Tuning a nanobody against a Hydrogenothermaceae cupin

The surface this nanobody covers, on a cupin domain-containing protein from Hydrogenothermaceae, is made largely of loops. A histidine-bearing loop runs through its middle, flanked by short pieces of strand and a lysine-rich stretch near the C-terminus.

Target sequence: MALKIYPVSEKFSSEKPISEKLIATDNMVVVHFYLKKGQKIPLHASKSDVFVTVLRGKGKFFYGSEEQYELLEIEDSLYYYPEEPHGFEAEEDMIVQAVIAPNPQKKIEL

Starting nanobody: EVQLVESGGGLVQAGGSLRLSCVASGITLGDSPLAWYRQPPGNERDWVATITVDGTYYADSVKGRFTVSRDNAKNTLYLQMNSLEPEDTATYYCWDFEEIIWGQGTLVTVSS

Folding the sequences together gives this model.
């Protein structure tokens, strides 16, 4: 049965970025990140494909290192290849939707 | 209260080894993506390594020398650092991507 995802209002925190998982299955994660100006999701890597879209604001989207980035603003998207180091920093209050496949947090059954 | 606490830093001669630990309290690390970063004196915090359920990933400067691992029974993230060089001198931090938090850091000093 299909699941309707309602748009979320602002969920910013002055203390740290906020992440909100909208969908999390074995095959994919869809998450919203809420970053106040200057907040950052630090550089990291995984085997997942990562597709990001700016829903509000603008920021630096790092690839490979923090010295390499694309500036994205509302409606811009960026694809990160598997194993590519990536992260992003808000240049103004920013909402980012990320689609991550496969889910990098799939539990190991013991 | 959710905390990450790093330990295992210290003074070591070049060519030596250290193992860092990052113990979580107030949360269970589980399968969360976790990472190590380092901040050399007077510099910005640089990525070192990431561990996910899919594998481990390393910055080019540490590949082959450093190994990240986790022990979920002990709620602990590790960084094994071998063949240390003076350039590895930094405060080392752990990071939990689910909780969006940093640890407080542990200082590693590598003397020539």
């Amino acid at each position: 049965m299909a699941l309707k995802i309602y748009p979320v209002s602002e969920k910013f925190s002055s203390e740290k970025p906020i992440s909100e998982k909208l969908i999390a299955t074995d095959n994919m994660v869809v998450v919203h990140f809420y970053l106040k100006k200057g907040q950052k999701i630090p550089l990291h890597a995984s085997k997942s494909d990562v597709f990001v879209t700016v829903l509000r604001g603008k920021g630096k989207f790092f690839y490979g290192s923090e010295e390499q980035y694309e500036l994205l603003e509302i409606e811009d998207s960026l694809y990160y290849y598997p194993e590519e180091p990536h992260g992003f920093e808000a240049e103004e209050d920013m909402i980012v939707q990320a689609v991550i496949a496969p889910n990098p947090q799939k539990k190991i059954e013991l | 209260e959710v905390q990450l606490v790093e330990s295992g830093g210290g003074l070591v001669q070049a060519g030596g080894s250290l193992r860092l630990s990052c113990v979580a309290s107030g949360i269970t690390l589980g399968d969360s993506p976790l990472a190590w970063y380092r901040q050399p004196p007077g510099n910005e915090r640089d990525w070192v390594a990431t561990i996910t359920v899919d594998g481990t990933y390393y910055a080019d400067s540490v590949k082959g020398r450093f190994t990240v691992s986790r022990d979920n029974a002990k709620n602990t993230l590790y960084l094994q650092m071998n063949s240390l060089e003076p350039e590895d001198t930094a405060t080392y931090y752990c990071w939990d991507f689910e909780e969006i938090i940093w640890g407080q850091g542990t200082l590693v000093t590598v003397s020539s």

Residues are numbered sequentially along each chain, without an antibody numbering scheme. All structures and binding effects here are computed, and only experiments could confirm them.

At the start, the binder's framework residues Y37, W47 and W102 rest against the target's central loop, which spans P42 to K47. CDR2 meets the far end of that loop and the region around the target's Q105, while CDR3 reaches the target's K16, P17, K21 and H44. All mutations are in the binder, and each variant is compared with its parent, the best design so far.

Predicted binding for the D54T variant is far weaker than for the parent. In CDR2, D54 lies against the target's K47, but with threonine the model finds no reliable binding arrangement. Losing a negative charge beside a lysine-rich surface is a plausible cause. D54 stays.

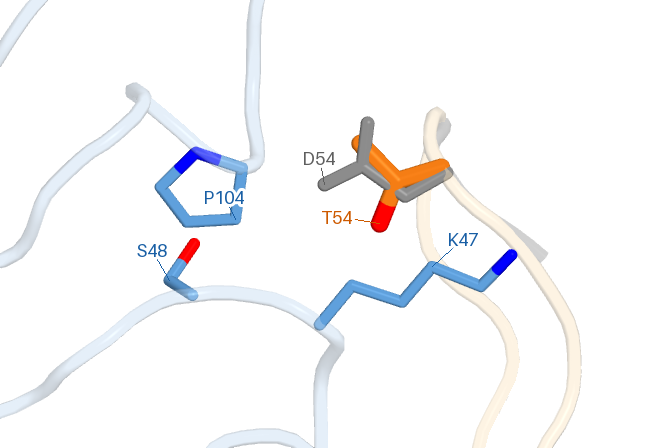
D54T laid onto the parent's pose near the target's K47, S48 and P104, with the old side chain gray, the new one orange and target residues blue. In every panel, a dashed line is a polar contact in that particular model; the text follows the consensus of the predictions, so the two can differ.

When F97H is applied, binding is expected to weaken sharply. The phenyl ring of this CDR3 residue sits against the target's H44, and the histidine variant cannot be placed with confidence. A smaller, more polar ring may fill the space too poorly, so F97 is kept.

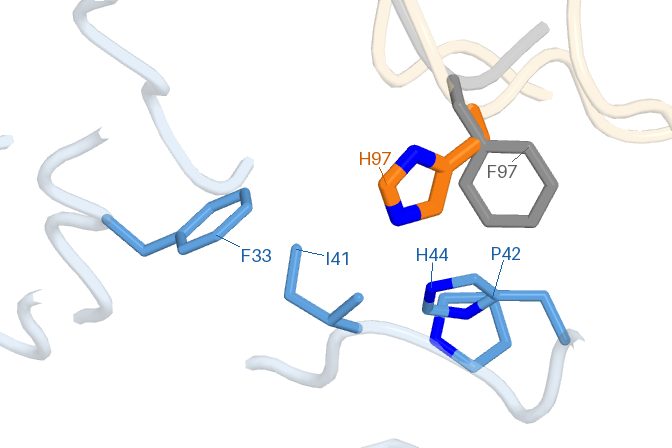
F97H with the target's F33, I41, P42 and H44.

In the modelling, Y57F appears to boost binding. This CDR2 ring touches the target's A45, S46, K47 and E83 both before and after. Removing the hydroxyl costs a hydrogen bond to the K47 backbone, but the binder's D54 gains a backbone hydrogen bond with that same residue. The ring therefore seems to matter more than its polar tip. Y57F joins the parent.

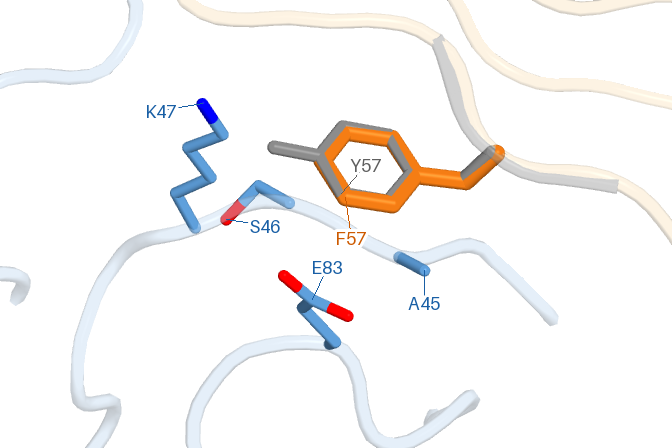
Y57F with the target's A45, S46, K47 and E83.

For T52V, the model expects binding to fall. T52 in CDR2 nestles against the target's S46, whereas valine only grazes A45, S46 and P104. Valine has a similar shape but no hydroxyl, and in this setting it seems to give up one contact without securing another. The variant is set aside.

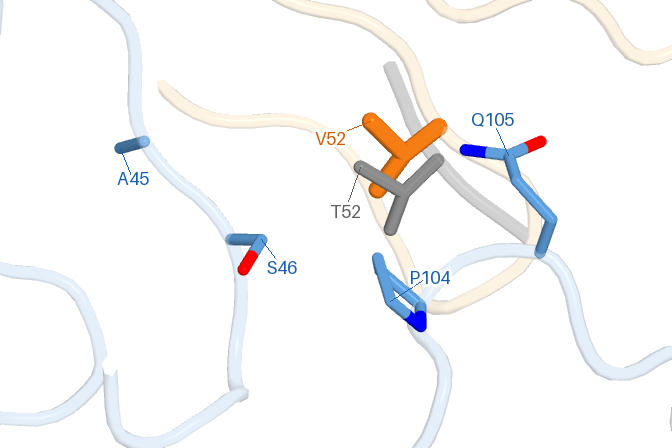
T52V with the target's A45, S46, P104 and Q105.

Computed binding for T52V/G55D is far stronger than for the parent. V52 now settles against the target's P104 and Q105, and position 55 in CDR2, previously without a lasting contact, forms a salt bridge to the target's K47. The binder's D54 leaves K47 and pairs with K107 instead.

Since T52V alone is unfavorable, adding G55D makes the difference, perhaps by reseating CDR2 so that each aspartate has a lysine partner. G55D is not tested alone, so whether valine helps is unknown. Both mutations are carried forward.

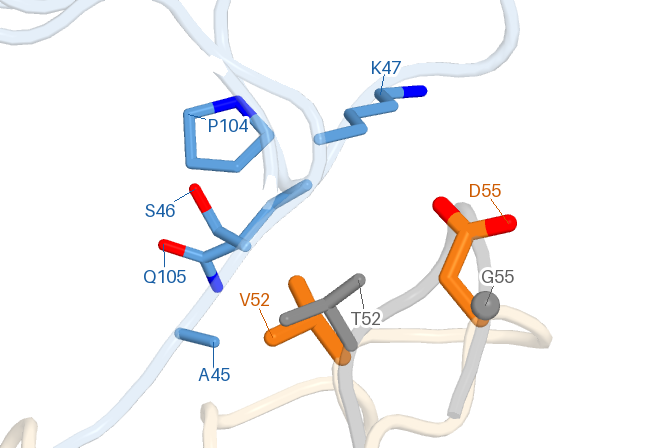
T52V/G55D with the target's A45, S46, K47, P104 and Q105.

With P33L, the predicted interaction strengthens. This CDR1 position trades proline's contact with the target's Q105 for leucine's with H44. In CDR3, F97 gains the target's F33, while I100 gains I41 and lets go of K16. The longer nonpolar side chain probably completes a cluster of packed residues around the histidine. P33L enters the parent.

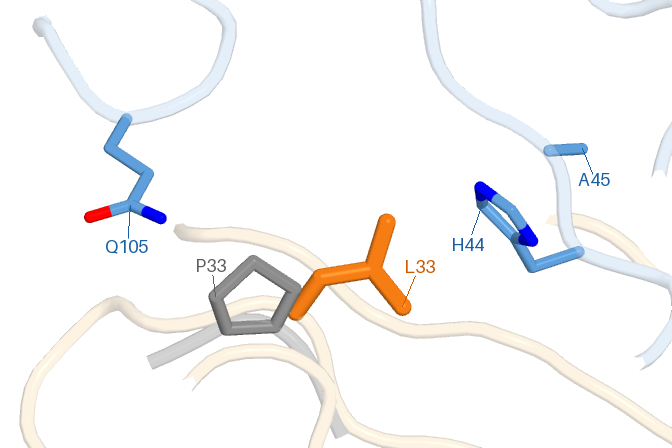
P33L with the target's H44, A45 and Q105.

S32R appears neutral for modelled binding. Serine and arginine alike only brush the target's Q105 from CDR1. The salt bridge to the target's K107 passes from the binder's D54 to D31, which may be an even exchange. The parent is unchanged.

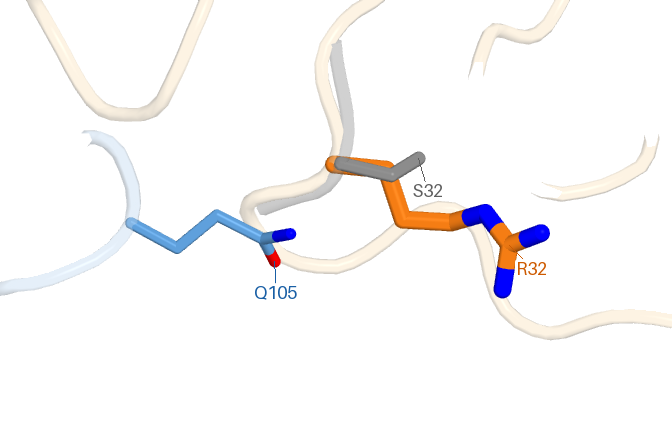
S32R with the target's Q105.

For D31G, the model expects binding to hold. This CDR1 position makes only glancing contact with the target's Q105, with or without a side chain, so the aspartate seems to contribute little. The binder's W47 loses touch with the target's A45 at no evident cost. The mutation is not adopted.

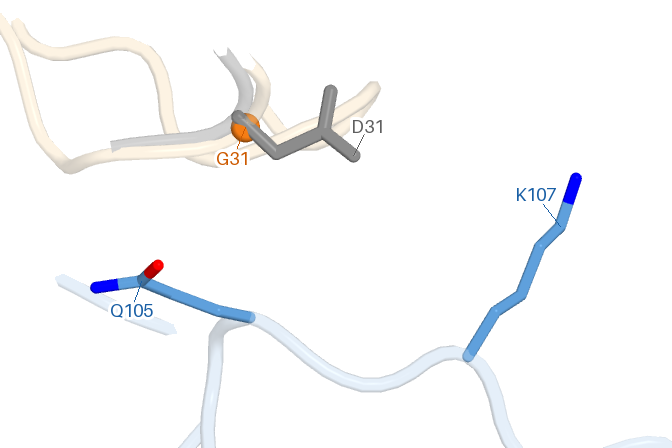
D31G with the target's Q105 and K107.

Predicted binding for D54E is level with the parent's. Glutamate preserves the salt bridge to the target's K107 despite being one carbon longer. Together with the threonine result, this suggests that an acidic group suits the position and its exact reach matters less. The parent keeps D54.

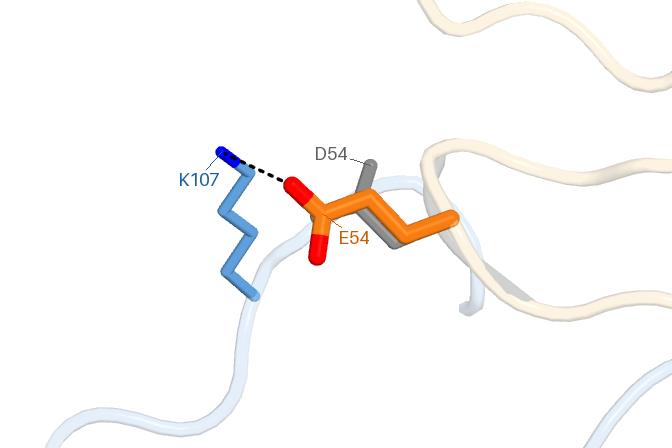
D54E with the target's K107.

When F57L is applied, binding is predicted to weaken greatly. Leucine touches the same target residues as phenylalanine: A45, S46, K47 and E83. The binder's T50 even gains a hydrogen bond to the A45 backbone, although L33 parts from the target's H44. These changes do not fully explain so large a drop, but a flat ring may support the loop better than a branched chain. F57 stays.

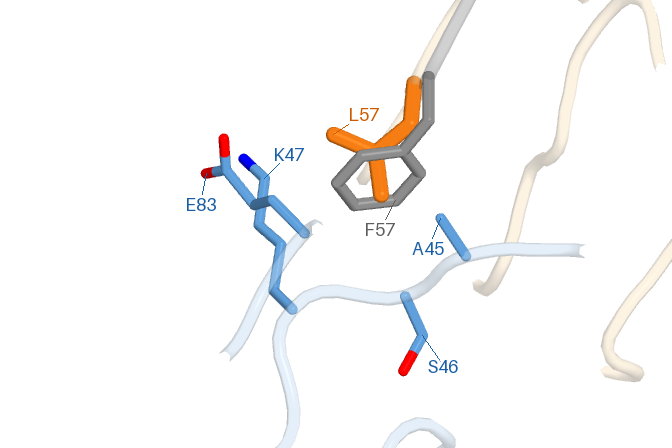
F57L with the target's A45, S46, K47 and E83.

In the calculations, V53D appears to leave binding about the same. In CDR2, valine leans on the target's Q105 and K107, while aspartate lies against K106 without a salt bridge. The binder's V52 picks up the target's S46, but D54 loses its bridge to K107 and E98 its hydrogen bond to Q105. Neither link seems essential, and the parent stands.

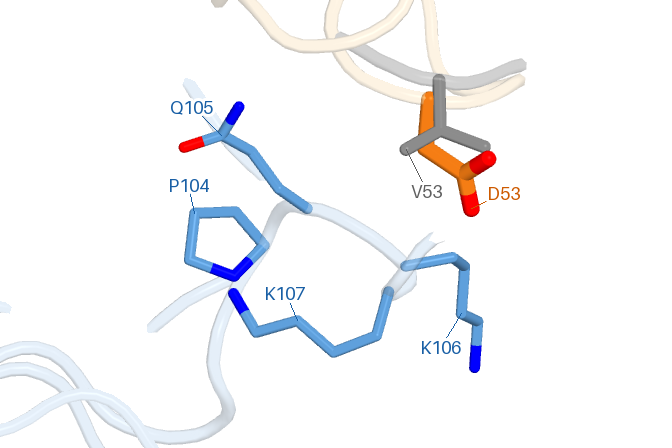
V53D with the target's P104, Q105, K106 and K107.

For T28N/V53A, the model expects little change in binding. Position 28 in CDR1 has no lasting target contact in either form, and the smaller A53 keeps the target's Q105 but loses K107. Q105 swaps its hydrogen bond with the binder's E98 for bonds to the backbones of D31 and S32, while V52 gains the target's S46. These shifts may cancel out, and neither mutation is retained.

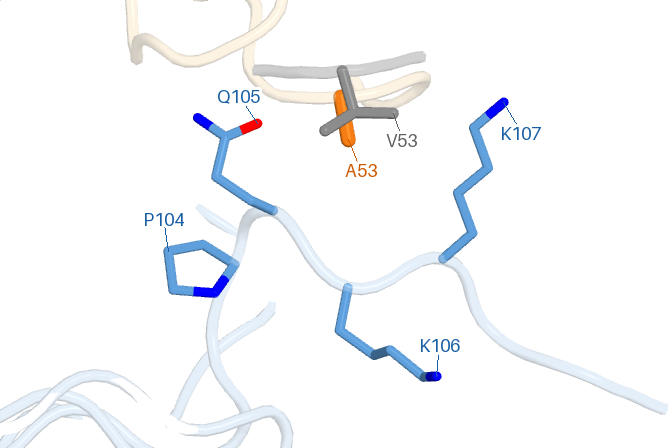
V53A with the target's P104, Q105, K106 and K107.

Modelled binding for L33N/F57L is far below the parent's. L57 keeps the same neighbors, but the polar N33 leaves the target's H44 and merely skims Q105. CDR3 loses its contacts with the target's F33 and I41, and the binder's E44 comes near the like-charged E66 of the target. F57L already causes a large predicted drop alone, so the share of L33N is unclear. Both are discarded.

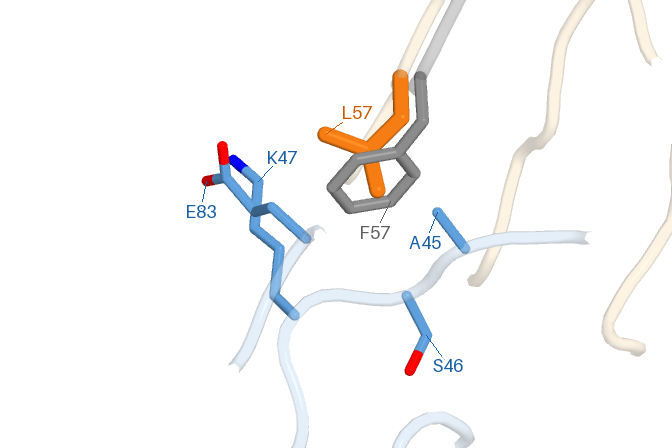
F57L, from the L33N/F57L variant, with the target's A45, S46, K47 and E83.

With F57L/I100R, binding is expected to weaken severely, and no dependable complex emerges. In the parent, F57 covers the end of the central loop, and CDR3's I100 sits among the target's P17, F33 and I41. A charged arginine could fit that nonpolar patch badly, but F57L may account for the result by itself. The parent remains.

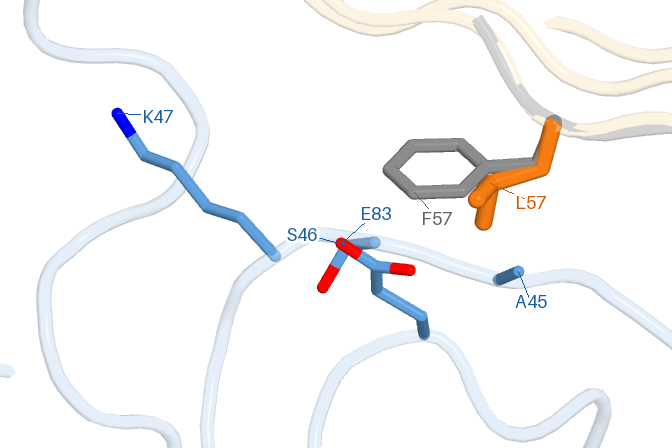
F57L, from the F57L/I100R variant laid onto the parent's pose, with the target's A45, S46, K47 and E83.

By prediction, D31G/F97Y is about neutral. Position 31 still hardly meets the target's Q105, and tyrosine retains phenylalanine's contacts with the target's F33 and H44. Because D31G is also neutral alone, the added hydroxyl seems tolerated but unrewarded. Neither mutation is taken up.

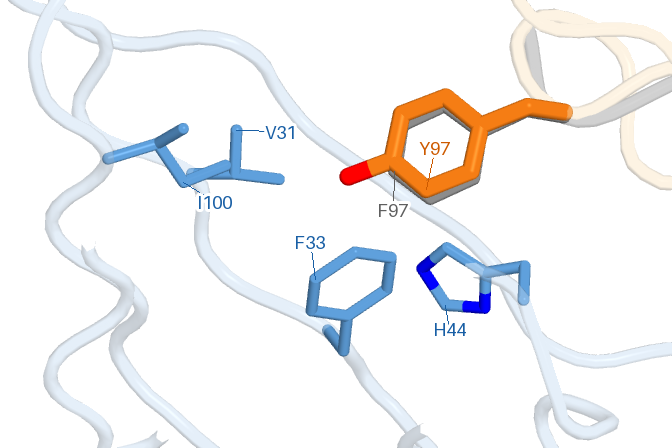
F97Y with the target's V31, F33, H44 and I100.

For S32M/F97R, the model expects binding to stay much as it is. Methionine, like serine, only grazes the target's Q105. R97 keeps contact with the target's F33 and hydrogen bonds to H44. The binder's E99 gains a salt bridge to the target's K16, while E98 loses its bond to Q105. Arginine's length may let it span a space that histidine cannot, although the parent and the second mutation complicate that comparison. The parent is retained.

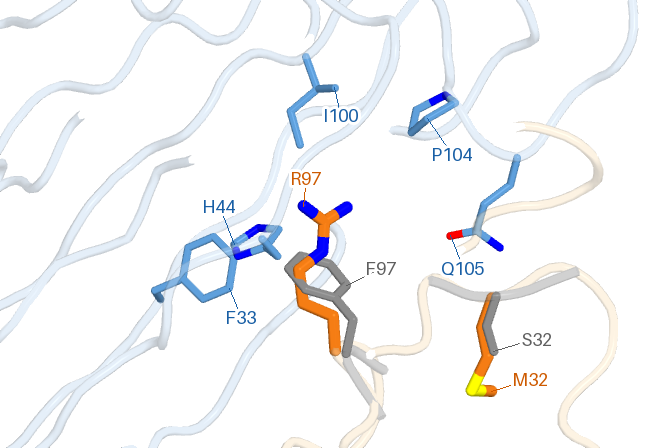
S32M/F97R with the target's F33, H44, I100, P104 and Q105.

The best design overall carries P33L/T52V/G55D/Y57F. It has a confidently modelled interface and is predicted to bind far better than the starting nanobody.

Final nanobody: EVQLVESGGGLVQAGGSLRLSCVASGITLGDSLLAWYRQPPGNERDWVATIVVDDTFYADSVKGRFTVSRDNAKNTLYLQMNSLEPEDTATYYCWDFEEIIWGQGTLVTVSS

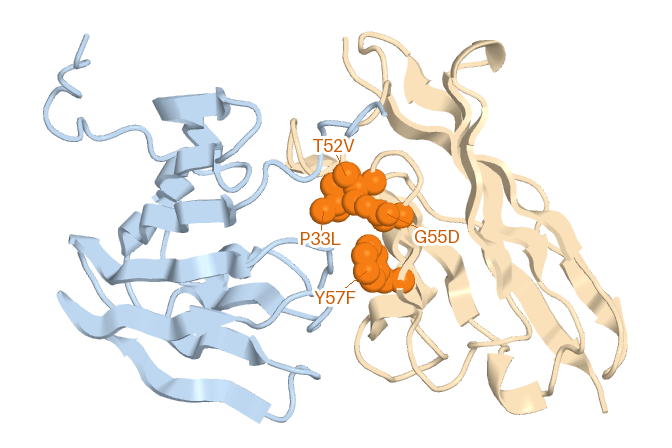
The whole final complex, with the target pale blue, the binder pale orange and side chains that differ from the start as orange spheres.

The predictions favor a binder that wraps the target's central loop in aromatic and nonpolar side chains. The binder's Y37, W47, W95 and W102 cover the stretch from P42 to A45, though none is varied here. Phenylalanine is preferred at position 57, leucine at 33 against the target's H44, and a large side chain at 97. The binder's I100 rests on the target's P17, F33 and I41.

Around this core, the predictions favor acidic residues near the target's lysines: aspartate or glutamate at 54 for K107, the untested E98 for K21, and aspartate at 55 alongside V52. The bridge from D55 to the target's K47 is not among the final model's steady contacts, so the reason for its benefit remains uncertain. Binder positions 28, 31, 32 and 53 accept the changes tried without a predicted gain. The changes to avoid, by these predictions, are leucine at 57, histidine at 97, threonine at 54, and valine at 52 without aspartate at 55.